# Side-chain replacements in a minibinder for precorrin-2 dehydrogenase

The target, precorrin-2 dehydrogenase from Eubacteriales: MAYFPLFVDLEGRQVLVVGGGKIAVRRVRTLLEFGCQITVVSPEVCEELREKVLWKKKRYDETDLESPGNVGEASRFIFVLAAAAPEVNEKIVCDCRKKKIPVNNASNRDQCDFYFPGIAKDGDTVVGITSGGGDHRLAAKISAAVRQILRTISV

The starting design, an 87-residue minibinder: MSFEELAEELLEELKEDLEQIRKENPGVSKEELEKLLLQKKEMYMDMLLYFFENGDKFGISEEEYEEHLKKFAEEAKKEVERVLRQQ

Co-folded model of the target and the binder:
Amino acid sequence: MAYFPLFVDLEGRQVLVVGGGKIAVRRVRTLLEFGCQITVVSPEVCEELREKVLWKKKRYDETDLESPGNVGEASRFIFVLAAAAPEVNEKIVCDCRKKKIPVNNASNRDQCDFYFPGIAKDGDTVVGITSGGGDHRLAAKISAAVRQILRTISV
Amino acid sequence: MSFEELAEELLEELKEDLEQIRKENPGVSKEELEKLLLQKKEMYMDMLLYFFENGDKFGISEEEYEEHLKKFAEEAKKEVERVLRQQ
């Protein structure tokens, strides 16, 4: 895997998250900081998020890849996060590939069109961190060091 | 390895680092030593956050994470105080 670090402008874009468990909730919280409109498809989601996202209280099916609204670029999901059970995630990946929608499978890194990085954020400053699937201890140390630097220089 | 086991392992590493900081700084004020120790504690707490957010094999809830973080912080605070008393 060779993850090139791109910053994607999510302001006003639509993102689909499938799943309401712990991984899904963490991804949604992160995404909420970047101005995108988030649709969550899951039977349940924690109360905190219900007012902050477009929650579809249901199990996933292929029609959920049709974003709310009209045709055109703004109506397509810029990407999908598959964060449900592994079997459901496999189907989401398959469905996304048919429609050429970028997808991240939280249960299988080999089925990810992009990496969801560790993020250190201070105001408008954003740092993305990845070990590339390698040394997680090194990545954690780097993340901690970056967070400390940001706290020091941002005053 | 569980998240609890990771947190315990990181706590032991922190304790070793705090003692090393004291040994390497034998003439500094208590206030300066405390600052160095607290910075190291904060670094380890940020490492726990990283593993919670990015650890593929740690499927713990946010509530469980907060409990482990609180326990870690309490034990780390005790160790900072113990090390300061030795200066």

The site is largely helical and rich in positive charge. One stretch of the target, from H136 to R151, presents small alanines among long basic side chains, while another supplies K22, R26 and R29. The binder lays helix 2 across the alanines, reaches target R137 from helix 1, and meets K22 and R29 through a loop and helix 3.

All structures and outcomes here express a computational view of the interface, and none comes from an experiment. Each round makes replacements in the incumbent, the best design so far, and only a variant that outranks it is carried forward.

## Round 1: E53W and G59E

The pair E53W and G59E is predicted to impair binding. In the incumbent, E53 on helix 2 forms a salt bridge with target R147, and loop residue G59 has a backbone hydrogen bond with target K22. Losing the bridge is a plausible cost, but the variant cannot be placed reliably on the target, and neither replacement is tested alone.

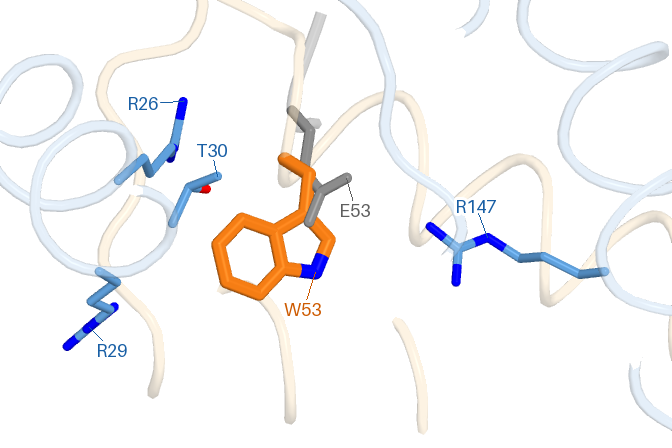
E53W, with the old side chain in gray, the new one in orange, and target R26, R29, T30 and R147 in blue. Only one of the repeated predictions is pictured each time, with dashes for its possible hydrogen bonds; the description keeps to bonds found in a majority of the models.

## Round 2: F51W and G59D

Together, F51W and G59D are predicted to be tolerated, without advantage. Tryptophan on helix 2 lies against target H136, R137 and A140, as phenylalanine does. D59 exchanges the backbone hydrogen bond with target K22 for a salt bridge, and binder Q39 meets target Q148. The starting design remains the incumbent.

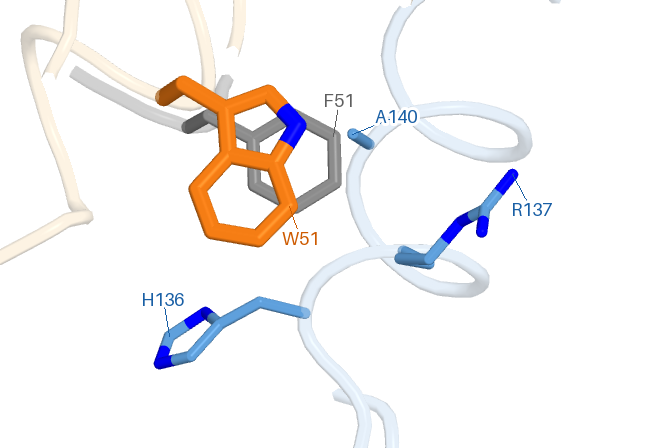
F51W beside target H136, R137 and A140.

## Round 3: I60W

I60W is expected to leave affinity about the same. This loop isoleucine only grazes target K22 and R26, and tryptophan merely brushes K22, so the extra bulk apparently finds little to cover. Binder Q39 gains a backbone hydrogen bond with target Q148, but the incumbent stays.

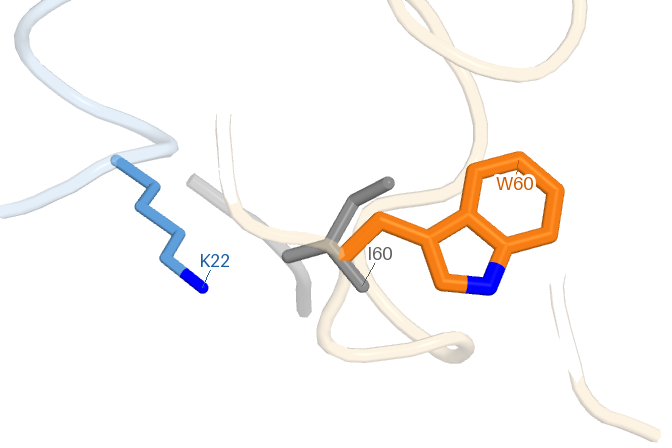
I60W with target K22.

## Round 4: G55D and G59N

The calculation strongly favors G55D with G59N. Loop position 55, previously without a steady partner, now rests against target H136, while N59 keeps the backbone hydrogen bond with target K22. Aspartate suits a basic neighborhood, and replacing glycines may also restrain the loop, although the credit cannot be divided. Both replacements enter the incumbent.

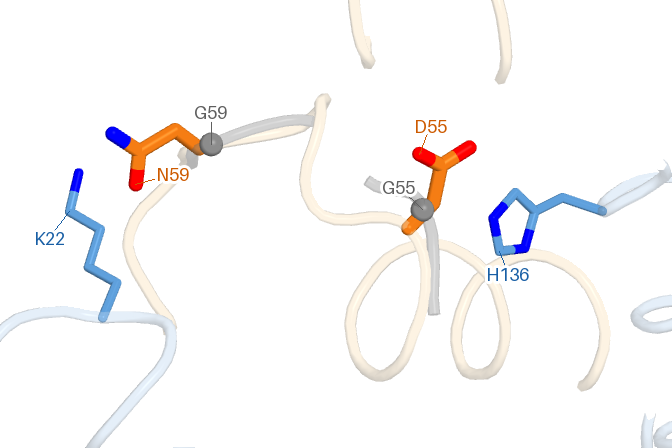
G59N and G55D with target K22 and H136.

## Round 5: E62Q

E62Q is predicted to improve binding. The glutamate on helix 3 forms a salt bridge with target R29 but also sits near the negative charge of target E48. Glutamine lies against R29 and hydrogen-bonds to it, probably preserving a useful contact while relieving repulsion. Binder E64 gains a salt bridge with target K22, and binder M43 loses contact with target A145. Q62 is carried forward.

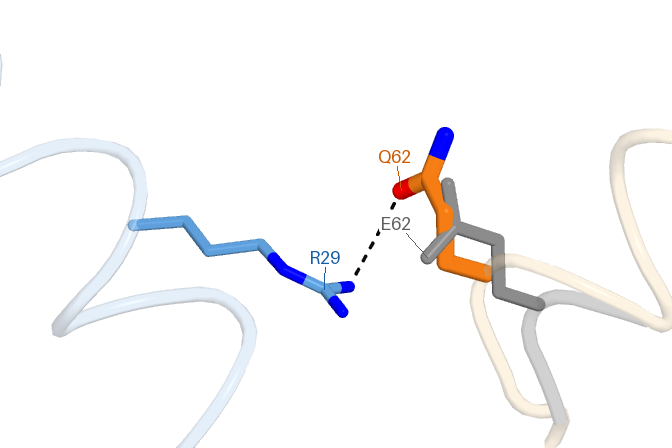
E62Q next to target R29.

## Round 6: M43L and D55N

Combining M43L with D55N is expected to reduce affinity sharply. On helix 2, leucine extends the contact of position 43 from target A144 to A145 and Q148. However, N55 leaves target H136 and only skims R26, and binder Y50 also loses H136. Disruption around this histidine may explain the decline, though leucine could contribute. Neither replacement is kept.

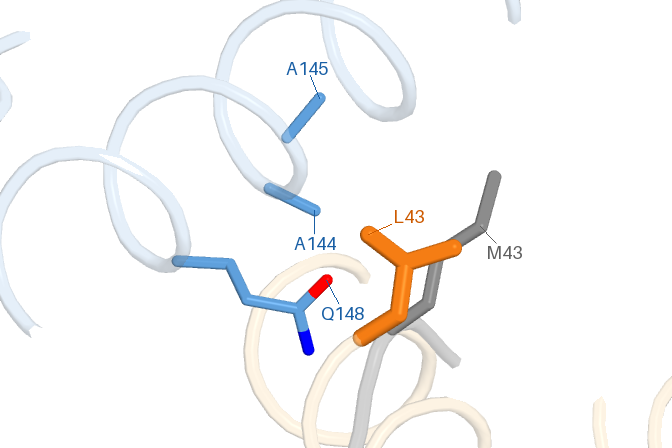
M43L with target A144, A145 and Q148.

## Round 7: F52W

F52W is disfavored by the calculation. Either aromatic residue at this helix 2 position leans on target R26 and makes a backbone hydrogen bond with it. The contacts do not explain the difference, and F52 stays.

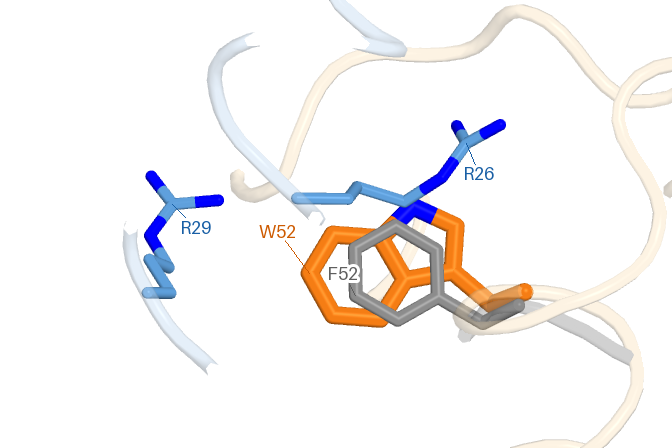
F52W beside target R26 and R29.

## Round 8: Y50E

Y50E is predicted to be severely damaging. The tyrosine on helix 2 covers target H136, A139, A140 and S143, whereas the glutamate variant has no dependable bound arrangement. A broad ring suits a surface of mostly small side chains, where a carboxylate would probably shed water with little compensation. Y50 is retained.

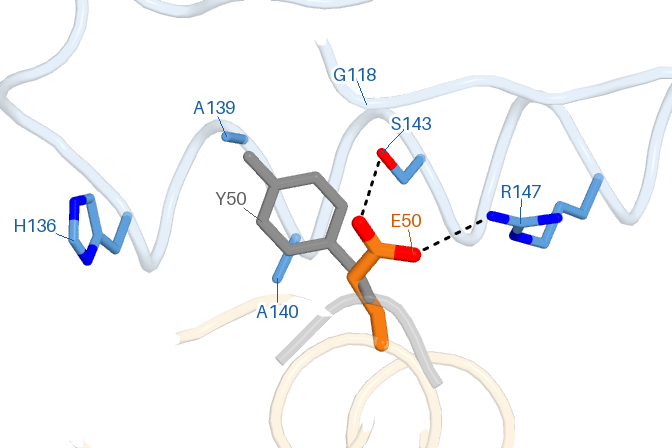
Y50E with target G118, H136, A139, A140, S143 and R147.

## Round 9: M47F

The calculation strongly disfavors M47F. Methionine on helix 2 fits against target A140 and K141, and phenylalanine reaches A144 as well. The wider contact does not account for the result; perhaps a rigid ring fits poorly where a flexible chain can adapt. The incumbent keeps M47.

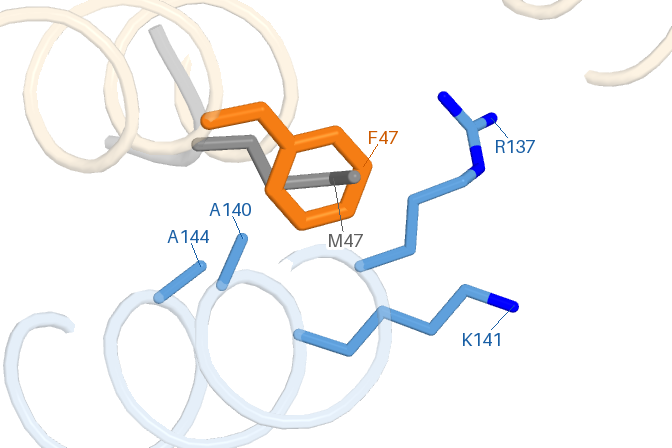
M47F among target R137, A140, K141 and A144.

## Round 10: M1E and E74K

Little change in affinity is expected from M1E and E74K. Neither the binder's N-terminal residue nor position 74 on helix 3 engages the target steadily, before or after replacement. Binder M43 regains contact with target A145, but the variant is not adopted.

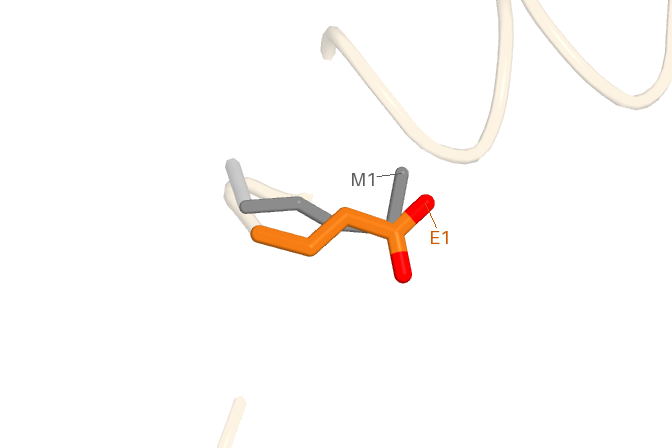
M1E, with no target residue near enough to be drawn.

## Round 11: E13W

E13W is predicted to impair binding. The glutamate on helix 1 forms a salt bridge with target R137, while tryptophan makes only glancing contact with R137 and K141. Charge pairing appears more useful here than bulk, even though binder M43 picks up target A145. E13 remains.

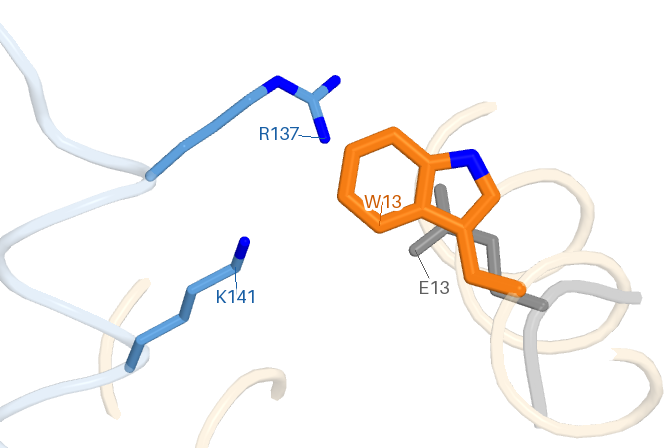
E13W near target R137 and K141.

## Round 12: F51Y

The calculation is indifferent to F51Y. Tyrosine maintains contact with target H136 and A140 but gives up R137, and binder I60 gains a backbone hydrogen bond with target R26. As round 2 also suggests, position 51 seems to accept different aromatic rings. The incumbent is unchanged.

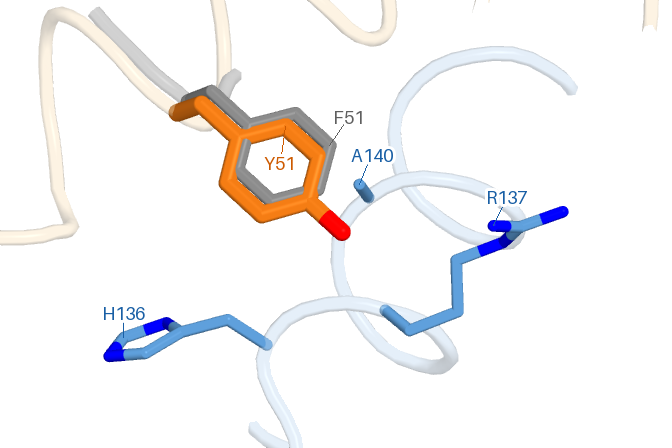
F51Y with target H136, R137 and A140.

## Round 13: N59D

N59D is predicted to be tolerated, with no clear gain. Aspartate preserves the loop's backbone hydrogen bond with target K22 and adds a salt bridge to it. Such a pair may repay little more than the cost of displacing water from its charges. N59 stays.

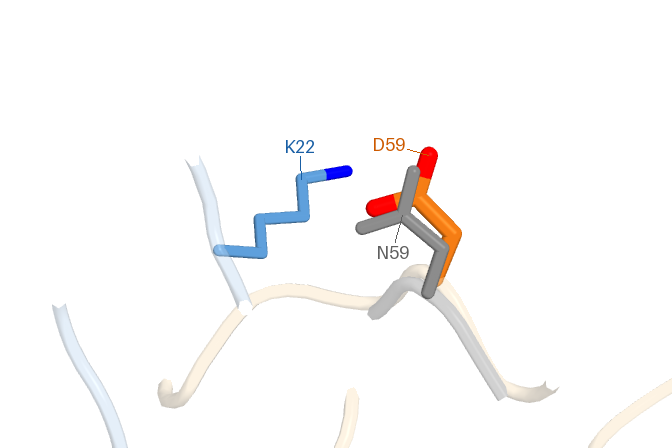
N59D beside target K22.

## Round 14: F51T

A large loss of affinity is expected from F51T. Phenylalanine spans target H136, R137 and A140, but threonine scarcely reaches A140. Binder Y50 also loses target H136, while binder M43 gains target A145. Since tyrosine and tryptophan are accommodated, the likely problem is the missing ring surface. F51 is kept.

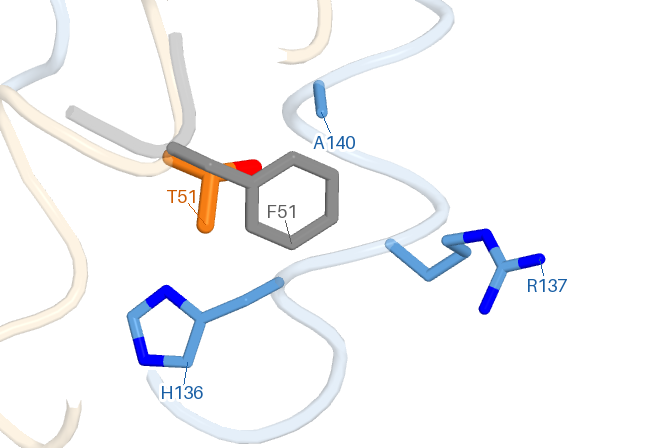
F51T with target H136, R137 and A140.

## Round 15: M47I and Q62N

M47I together with Q62N is predicted to be damaging. Isoleucine retains contact with target A140 and K141. The shorter amide at position 62 still touches target R29 but loses its hydrogen bond. Either that loss or the branched shape of isoleucine could be responsible, and both replacements are set aside.

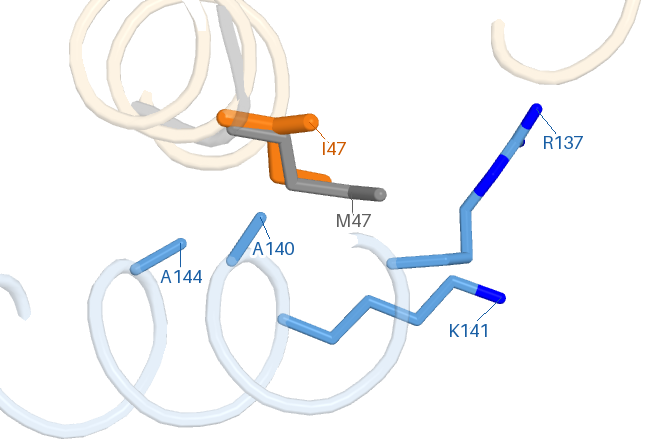
M47I among target R137, A140, K141 and A144.

## Round 16: M47V

M47V is expected to reduce affinity. Valine still meets target A140 and K141, and binder E13 gains a salt bridge with K141, but binder Y50 loses target H136. Taken with rounds 9 and 15, this suggests that position 47 prefers a flexible, unbranched chain. Methionine stays.

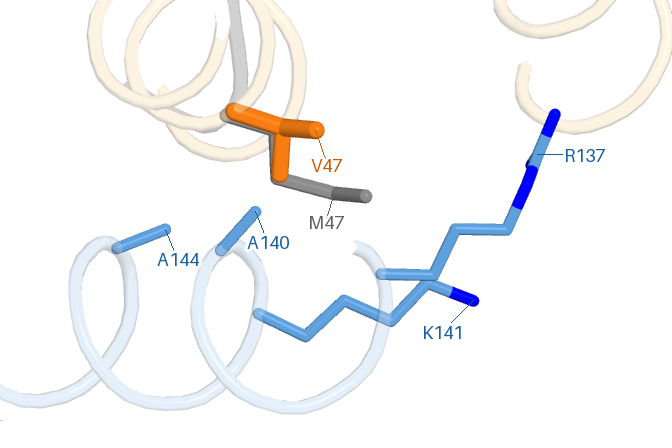
M47V with target R137, A140, K141 and A144.

## Round 17: L10Y and Q62W

The pair L10Y and Q62W is predicted to be roughly neutral. Position 10 on helix 1 remains peripheral, brushing target A140 in addition to R137. W62 lies against target R29 without glutamine's hydrogen bond, while binder I60 gains a backbone hydrogen bond with target R26. These changes may offset one another, and the incumbent stands.

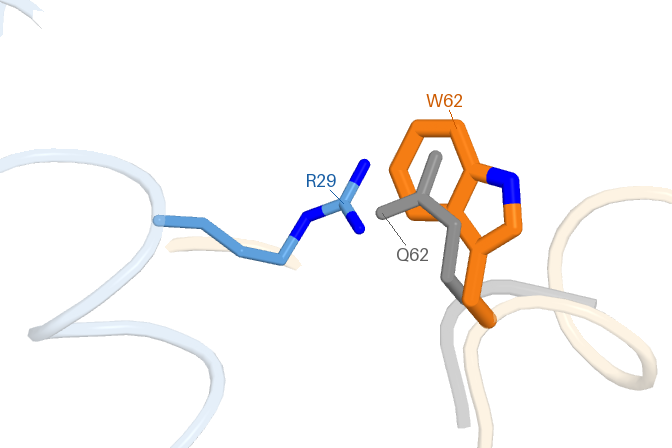
Q62W next to target R29.

## Round 18: M43F

M43F is predicted to be advantageous. In the incumbent, methionine contacts target A144, whereas phenylalanine covers K141, A144, A145 and Q148. The small alanines probably leave room for the ring to settle between their longer neighbors. The same exchange is strongly disfavored at position 47, only a helical turn away, which shows how much the local setting matters. F43 joins the incumbent.

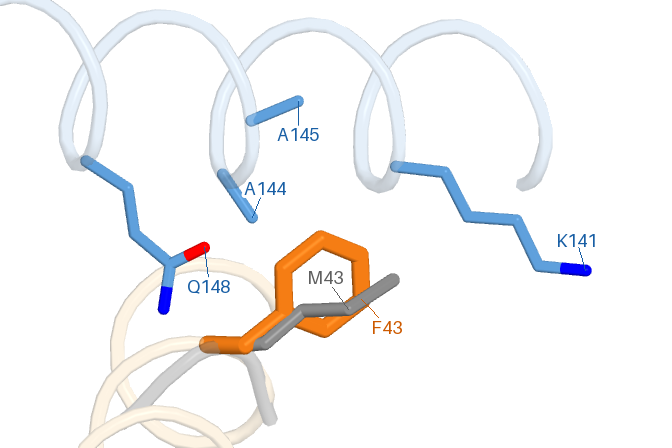
M43F with target K141, A144, A145 and Q148.

## The resulting design

The best design overall carries M43F, G55D, G59N and E62Q. It is strongly favored over the starting design, and its interface is predicted with confidence.

Its sequence: MSFEELAEELLEELKEDLEQIRKENPGVSKEELEKLLLQKKEFYMDMLLYFFENDDKFNISQEEYEEHLKKFAEEAKKEVERVLRQQ

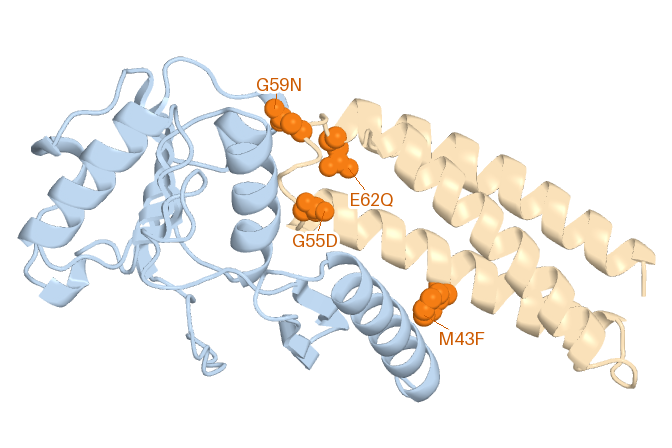
The whole final complex, with the target in pale blue, the binder in pale orange, and side chains that differ from the start as orange spheres.

## What this target wants from a binder

The predictions favor a largely nonpolar face on binder helix 2, fitted over target A139, A140, A144 and A145. They prefer phenylalanine at position 43, flexible methionine at 47, tyrosine at 50 and an aromatic ring at 51. Against target R26, phenylalanine at binder position 52 fares better than tryptophan.

Around this face, the favored design answers positive charge with acidic residues. Binder E9 and E13 pair with target R137, E42 and D46 with R151, E53 with R147, D56 with R26, and E64 with K22, although of these only E13 is tested alone. In the binder loop, D55 and N59 are jointly preferred to glycines. At position 62, neutral glutamine is preferred to glutamate, probably because target E48 lies nearby.

The predictions argue against glutamate at binder position 50, a small side chain at 51, a ring or a β-branched residue at 47, and trading the salt bridge at 13 for bulk. They also caution against judging a replacement by added contacts alone, since a new salt bridge can be neutral and a wider footprint can accompany much weaker predicted binding.